# Fitting a nanobody to a polymer-forming cytoskeletal protein

A methionine in a loop just past the end of a strand marks this site on the target, a polymer-forming cytoskeletal protein. The binder is a nanobody whose framework and CDRs converge on it. All structures and binding outcomes here come from computation, not measurement.

Target: MIRERQNDQGPGDAVISIIAPGMTVVGNCESDGTIRVEGSVSGSIKAGKAVVVGKKGLVSGEIFTQDAVISGRVEGSLLAASRLELKSTARIEGEVRTRRMQLEEGAVLNGTVEMGAEATKGTQPKEGASTLGRQPSSTKPSPEGTAT

Starting nanobody: EVQLVESGGGLVQPGGSLRLSCAASGRTSSISNMAWFRQAPGQEREFVAGIIVKIGLILYADSVRGRFTNSRDNSKNTLYLQMNSLRAEDTAVYYCAAVVSSKLEFDSDPDFFDYWGQGTLVTVSS

Backbone model:
Amino acid sequence: MIRERQNDQGPGDAVISIIAPGMTVVGNCESDGTIRVEGSVSGSIKAGKAVVVGKKGLVSGEIFTQDAVISGRVEGSLLAASRLELKSTARIEGEVRTRRMQLEEGAVLNGTVEMGAEATKGTQPKEGASTLGRQPSSTKPSPEGTAT
Amino acid sequence: EVQLVESGGGLVQPGGSLRLSCAASGRTSSISNMAWFRQAPGQEREFVAGIIVKIGLILYADSVRGRFTNSRDNSKNTLYLQMNSLRAEDTAVYYCAAVVSSKLEFDSDPDFFDYWGQGTLVTVSS
């Protein structure tokens, strides 16, 4: 029966695909392993294990993966079904869905974060994270305390 | 060392609103995360909304986004959940939860949270 998928055979526990600095991809990238972005992607990225966006990396569109480590920029939606790590240089605009997240001081997330098993079970990210664009926090919040 | 008391539950009609409160006492200055969970009969506890206290980051479950507003009054160590446009499927016991962590992190799994209140019942009749 088995003649099928044998993940335990192979040179590494992670196949890594790299979008090098200066490279631009317009379209979809898909891998069973890890995709590292040091250049630019406009479209979708689907990685079975992880997506790593380096400091100079830019993704405009959708990311679907289990683990994500973000040091660069993501504009659009990011689904990291297991874990999302935002490094101090990370800049995210849009919608994030994950079960667990960890941040370093300095990371910026402008948009919405949806958490929980149900948020990450669907494979369809919601487009249009509220496109508010502005943080109203430059003025003192109202006494009602509904800050976000 | 952290105690949580929820209040504000009750009976409300569909489309109505309700505001829940969770008062924290004890070693509240070390609380790193607070959250609301809910549990309907026969179901497991489900994440509703949360906050990473140090940076004020508010987090929501997809099912309540746009209808519920989570907020915290740091001076009173109280977490609030304003629930608008209530539906029958929002009927549940709502629990407040908290954890102490040295990291900037949040996990929506109930096992991440060490301290729990006793719950407050919200019934949306339809």
């Amino acid at each position: 029966m088995i003649r099928e998928r044998q993940n335990d055979q192979g040179p590494g526990d992670a196949v890594i695909s790299i979008i090098a600095p200066g490279m631009t991809v317009v379209g979809n990238c898909e891998s069973d392993g890890t995709i590292r972005v040091e250049g630019s992607v406009s479209g979708s990225i689907k990685a079975g294990k992880a997506v790593v966006v380096g400091k100079k990396g830019l993704v405009s569109g959708e990311i679907f993966t289990q683990d994500a480590v973000i040091s660069g920029r993501v504009e659009g939606s990011l689904l990291a079904a297991s874990r999302l790590e935002l490094k101090s240089t990370a800049r995210i605009e849009g919608e994030v869905r994950t079960r667990r997240m960890q941040l370093e001081e300095g990371a910026v997330l402008n948009g919405t974060v949806e958490m929980g098993a149900e948020a990450t079970k669907g494979t369809q990210p919601k487009e249009g994270a509220s496109t508010l664009g502005r943080q109203p926090s430059s003025t003192k919040p109202s006494p009602e305390g509904t800050a976000t | 060392e952290v105690q949580l008391v929820e209040s504000g539950g009750g009976l409300v009609q569909p489309g109505g609103s309700l505001r829940l409160s969770c008062a924290a006492s004890g070693r509240t200055s070390s609380i790193s995360n607070m959250a609301w969970f809910r549990q309907a009969p026969g179901q497991e506890r489900e994440f509703v909304a949360g906050i990473i206290v140090k940076i004020g980051l508010i987090l929501y479950a997809d099912s309540v986004r746009g209808r519920f507003t989570n907020s915290r009054d740091n001076s009173k160590n109280t977490l609030y959940l304003q629930m608008n446009s209530l539906r029958a499927e929002d009927t549940a016991v709502y629990y407040c939860a908290a954890v102490v962590s040295s990291k900037l992190e949040f996990d929506s799994d109930p096992d991440f949270f060490d301290y729990w209140g006793q719950g407050t019942l919200v019934t949306v009749s339809s």

Numbering is sequential along each chain, not an antibody scheme. The methionine is target M115. The binder's CDR3 pairs backbone to backbone with target R99, M101 and L103, while framework Y60 pairs with target V113 and M115. Every round edits the parent, meaning the best design so far.

## Around M115 and the paired strands

Round 1 changes L to I at position 59, K to L at 103 and D to S at 107. Binder L59 rests on target V113 and M115, K103 grazes target Q102, and D107 forms a salt bridge with target R100. The modelled interface improves, and this becomes the parent. Binder I59 and L103 keep the old contacts, S107 touches R100 without the bridge, and a shifted pose brings binder L57 onto V113. Better hydrophobic packing may contribute, but no single edit can take the credit.

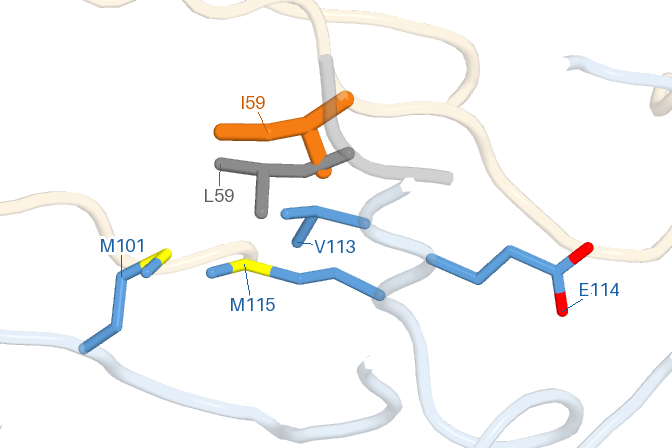
L to I at 59 near target V113 and M115, with the old side chain gray, the new one orange and target residues blue. Each close-up shows one of several predicted models, with close polar atoms joined by dashes; the text goes by what most predictions agree on, which may be fewer bonds.

Round 2 tries F to L at position 106, where the CDR3 ring lies on target M115 and the backbone bonds to target M101. The edit is predicted to impair binding severely. Leucine keeps both contacts, but the pose moves, and binder L57 and Y60 lose their hold on target V113. The larger ring probably seats the whole binder against the methionine.

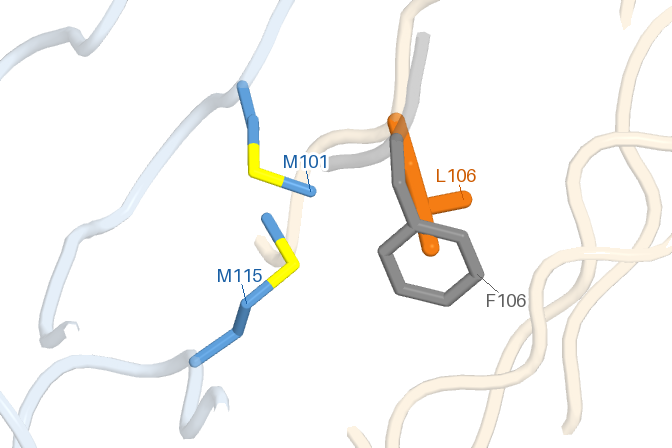
F to L at 106 beside target M101 and M115.

Round 3 combines L to H at position 57, L to D at 104 and S to Y at 108. These binder residues pack on target V113, L103 and M115 respectively, and the last two also pair with the target backbone. The variant comes out far behind in the prediction. No reliable pose emerges, so polarity at hydrophobic contacts and crowding at 108 are only suspects.

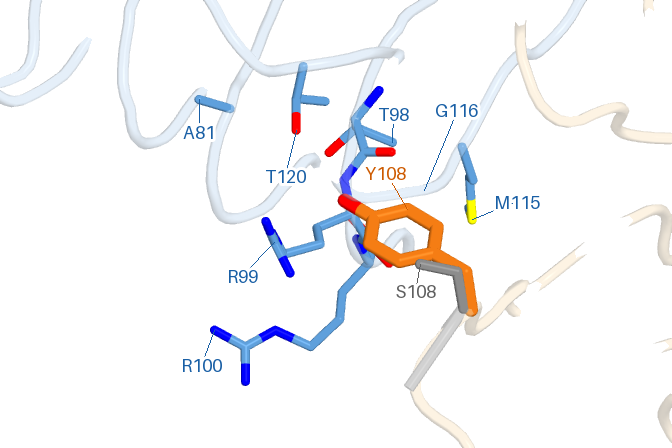
S to Y at 108, overlaid on the parent's pose, near target R99, M115 and G116.

Round 4 makes L to I at position 57, which touches target V113, and S to G at 108, which bonds to the target R99 backbone and touches M115. The modelled interface deteriorates sharply. Binder I57 only brushes the hydrophobic patch, and G108 loses the backbone bond. Altered branching and a floppier loop could both loosen the fit.

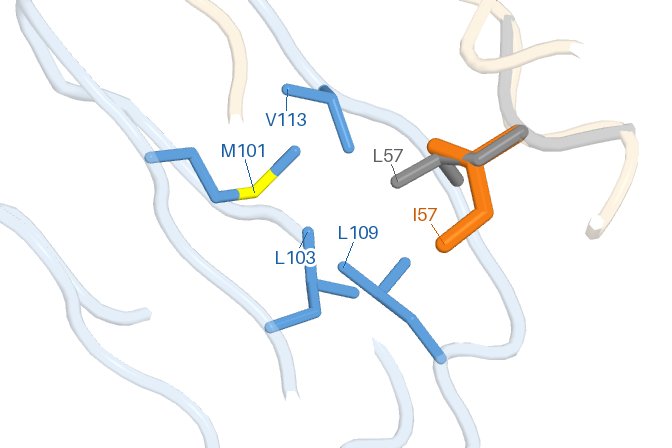
L to I at 57 near target M101, L103 and V113, with the parent overlaid on the new pose.

## CDR2 and the hydrophobic patch

Round 5 brings K to W at position 54, I to N at 59 and S to N at 107. Binder K54 pairs its charge with target E105, I59 covers target V113 and M115, and S107 touches target R100. Predicted binding suffers badly. The complex cannot be placed with confidence; removing a salt bridge while making a hydrophobic contact polar is a plausible cause.

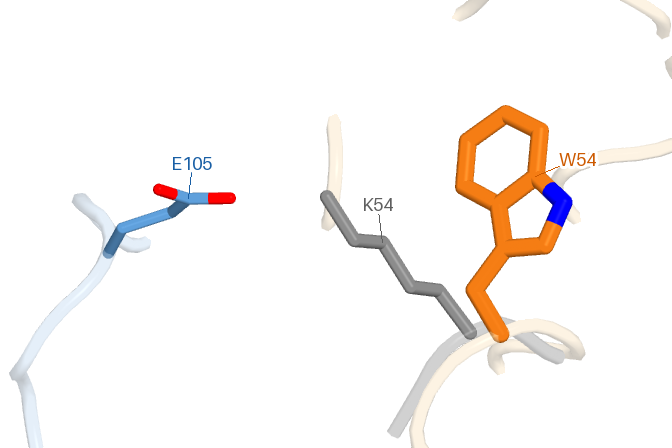
K to W at 54, overlaid on the parent's pose, beside target E105.

In round 6, the edits are I to D at position 58, I to L at 59 and L to E at 103. Binder I58 and L103 skim target V113 and Q102, while I59 packs on V113 and M115. The design falls behind in the prediction. The pose shifts with the same contacts in place, so they leave the loss unexplained.

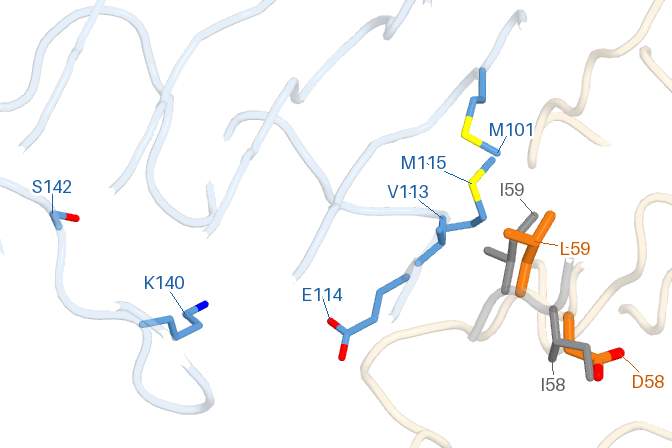
I to L at 59 and I to D at 58 near target V113, E114 and M115.

Round 7 pairs L to W at position 57 with I to E at 58, where the old residues respectively pack on and graze target V113. The modelled interface deteriorates greatly. Binder W57 spreads over target L86, M101, L103, V108 and L109 but leaves V113, which E58 still only grazes. The big ring may push the binder out of place, though the added charge could also matter.

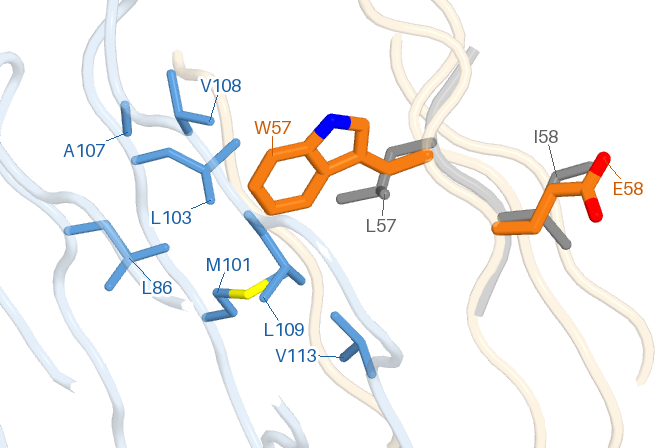
L to W at 57 and I to E at 58 near target L86, M101, L103 and V113, with the parent overlaid on the new pose.

Round 8 is I to Q at position 55, a residue in faint contact with target L103. It is predicted to impair binding heavily. Binder Q55 actually packs on that leucine, and K54 gains packing on target E105. These gains do not explain the result, although a polar amide may sit poorly against a nonpolar surface.

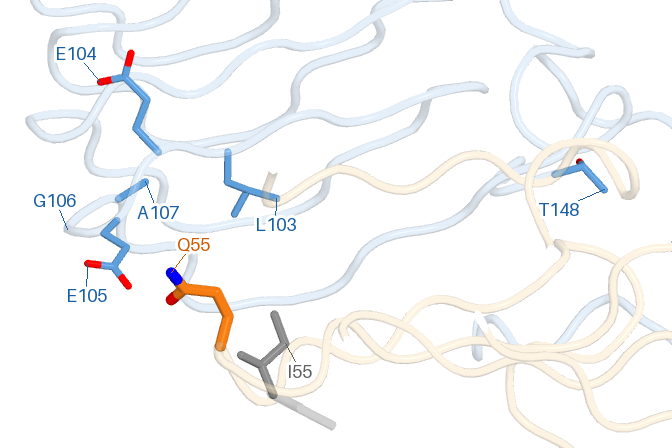
I to Q at 55 near target L103, E104 and E105.

## The R99 corner and the supporting loops

Round 9 makes I to T at position 58, which skims target V113, and S to D at 108, which meets the target R99 backbone and M115. The pair is predicted to improve binding and is carried forward. Binder T58 remains marginal. D108 keeps the backbone pairing, packs on R99, M115 and G116, and adds a salt bridge to R99 and a hydrogen bond to the G116 backbone. A short carboxylate seems well matched to this corner, though the round cannot separate the edits.

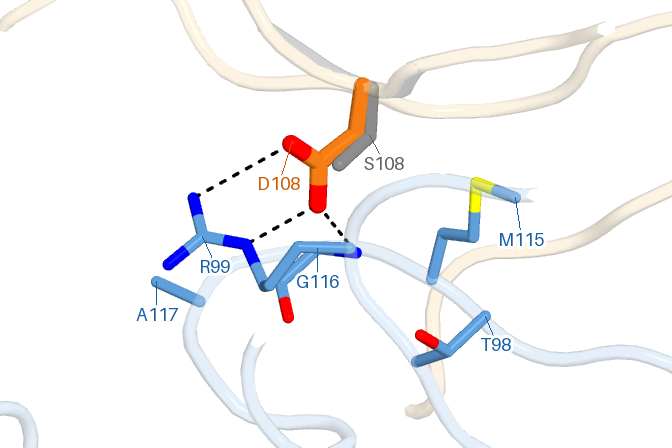
S to D at 108 among target R99, M115 and G116, with the parent overlaid on the new pose.

Round 10 tries I to F at position 52, T to G at 58 and L to N at 104. Binder I52 brushes target M101 and L103, T58 brushes target V113, and L104 both pairs with and packs on target L103. The modelled interface deteriorates. F52 now packs on M101 and L103, while the others keep their contacts. The extra packing may be outweighed by polarity at 104 or flexibility at 58.

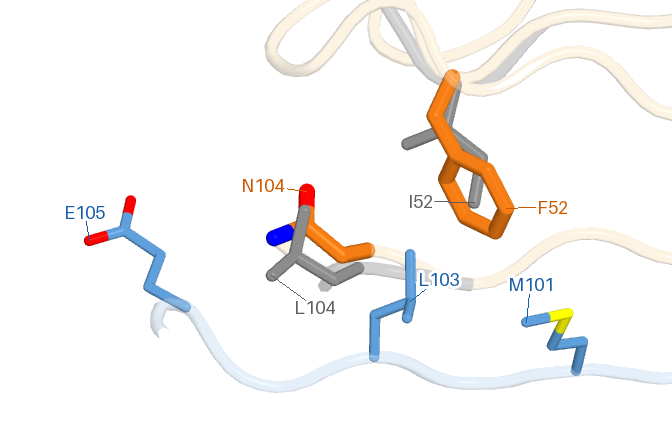
L to N at 104 and I to F at 52 near target M101, L103 and E105, with the parent overlaid on the new pose.

Round 11 changes N to A at position 33, a CDR1 residue with no lasting target contact. It comes out ahead in the prediction and becomes the parent. Alanine makes no steady contact either, but the pose shifts, so the effect is presumably indirect, perhaps through how the neighbouring loops settle.

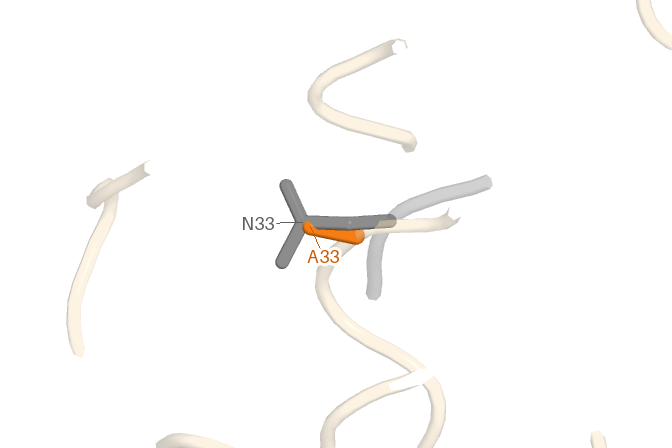
N to A at 33, with no target residue near enough to draw.

Round 12 reverses an earlier edit, D to S at position 108, where aspartate engages target R99, M115 and G116. The reversal is predicted to impair binding. Serine retains only the M115 packing. This isolates position 108 and supports the idea that aspartate's polar bonds help anchor CDR3.

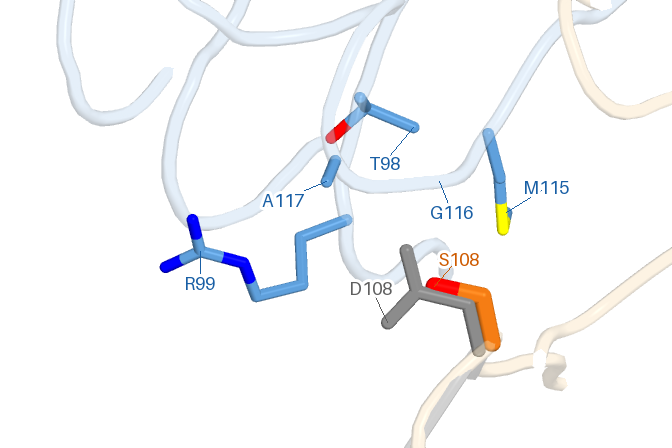
D to S at 108 near target R99, M115 and G116.

Round 13 repeats D to S at position 108, beside target R99, and adds I to L at 59, over target V113 and M115. This variant lands far behind in the prediction. Binder S108 keeps only the backbone bond to R99, and S107 loses its own bond to that backbone. L59 touches the same residues as before, yet the steeper drop than in round 12 suggests isoleucine's shape fits better.

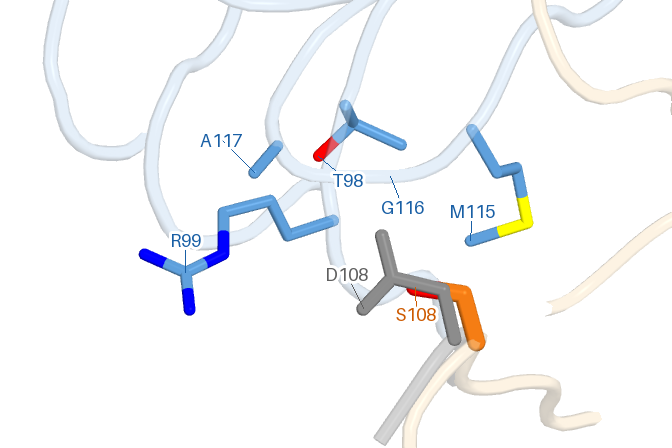
D to S at 108 beside target T98, R99 and G116.

## CDR3 along R100 to L103

Round 14 introduces I to W at position 52, I to W at 55 and L to T at 104. Both isoleucines graze target L103, while binder L104 pairs with its backbone and packs on it and on target E105. The modelled interface deteriorates markedly. W52 packs on target M101 to L103 and W55 on target L103 to E105, but T104 keeps only the backbone bond. Crowding and the lost leucine packing are both possible causes.

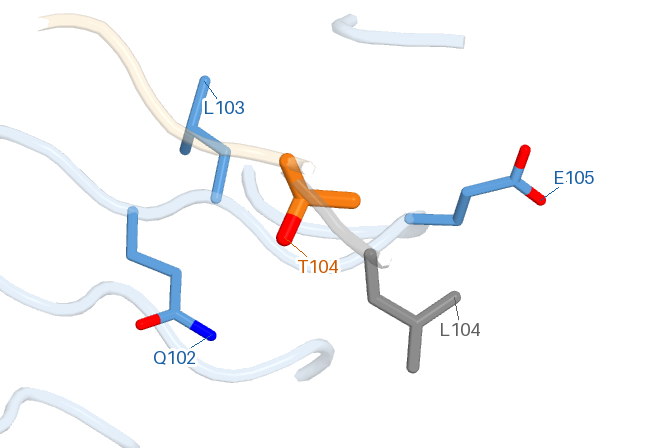
L to T at 104 near target Q102, L103 and E105.

Round 15 tests F to I at position 112, whose ring rests on target R100. Predicted binding weakens. Isoleucine makes no steady target contact, although binder I59 picks up target E114. A flat aromatic face probably suits the arginine better than a shorter, branched chain.

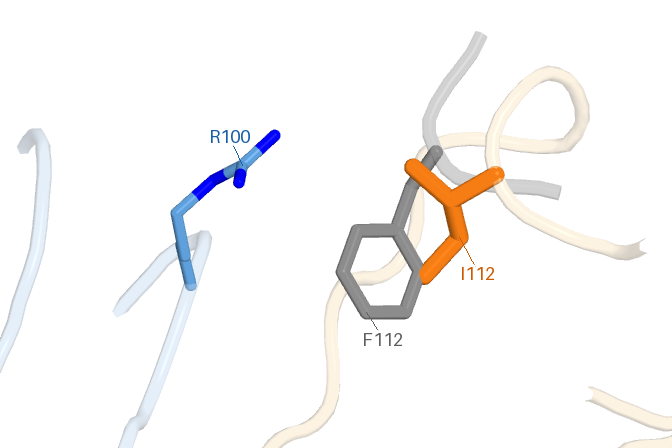
F to I at 112 beside target R100.

Round 16 makes E to L at position 105, where the binder's glutamate forms a salt bridge with target R100 and touches target Q102. The edit comes out behind in the prediction. Leucine packs on both residues, which apparently does not make up for the lost charge pair.

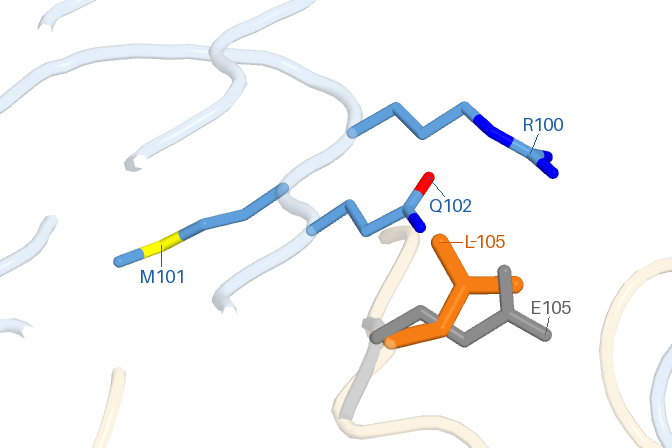
E to L at 105 near target R100 and Q102, with the parent overlaid on the new pose.

Round 17 combines F to Y at position 106, which meets target M101 and M115, with D to M at 108, which engages target R99, M115 and G116. Together they are predicted to impair binding greatly. The binder adopts a different pose. Y106 keeps the old contacts, while M108 retains packing and backbone pairing but loses the salt bridge and the G116 hydrogen bond. That loss fits round 12, though tyrosine's hydroxyl may add to the cost.

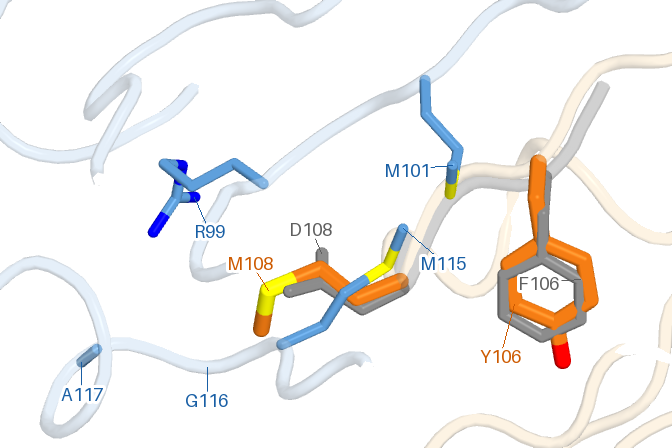
D to M at 108 and F to Y at 106 near target R99, M101 and M115, with the parent overlaid on the new pose.

## What the site favors

The best design is the one from round 11, carrying A33, T58, I59, L103, S107 and D108. It comes out far ahead of the start in the prediction, with a confidently modelled interface.

Final nanobody: EVQLVESGGGLVQPGGSLRLSCAASGRTSSISAMAWFRQAPGQEREFVAGIIVKIGLTIYADSVRGRFTNSRDNSKNTLYLQMNSLRAEDTAVYYCAAVVSSLLEFSDDPDFFDYWGQGTLVTVSS

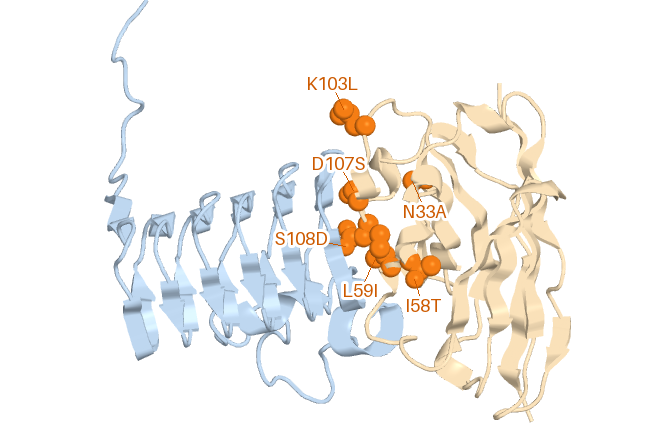
The final complex, with the target pale blue, the binder pale orange and side chains that differ from the start as orange spheres.

The predictions favor backbone pairing on both sides of a hydrophobic centre: CDR3 along target R99, M101 and L103, and binder Y60 along target V113 and M115. Between them, binder F106 and I59 cover M115, alongside F47. Binder I55 is preferred over glutamine, and small A33 over asparagine. L57 and L104 look worth keeping, although their replacements were only tried in combinations.

At the rim, the predictions favor matching the target's arginines, with binder D108 for R99, and binder E105 plus aromatic F112 for R100. Binder K54 and R65 supply positive partners for target E105 and E114. Avoid shrinking F106, removing the acids at 105 and 108, or making the hydrophobic contacts polar. Be wary of bulky aromatics in CDR2 as well, since every variant carrying one fell behind in the prediction, even when it touched more of the target.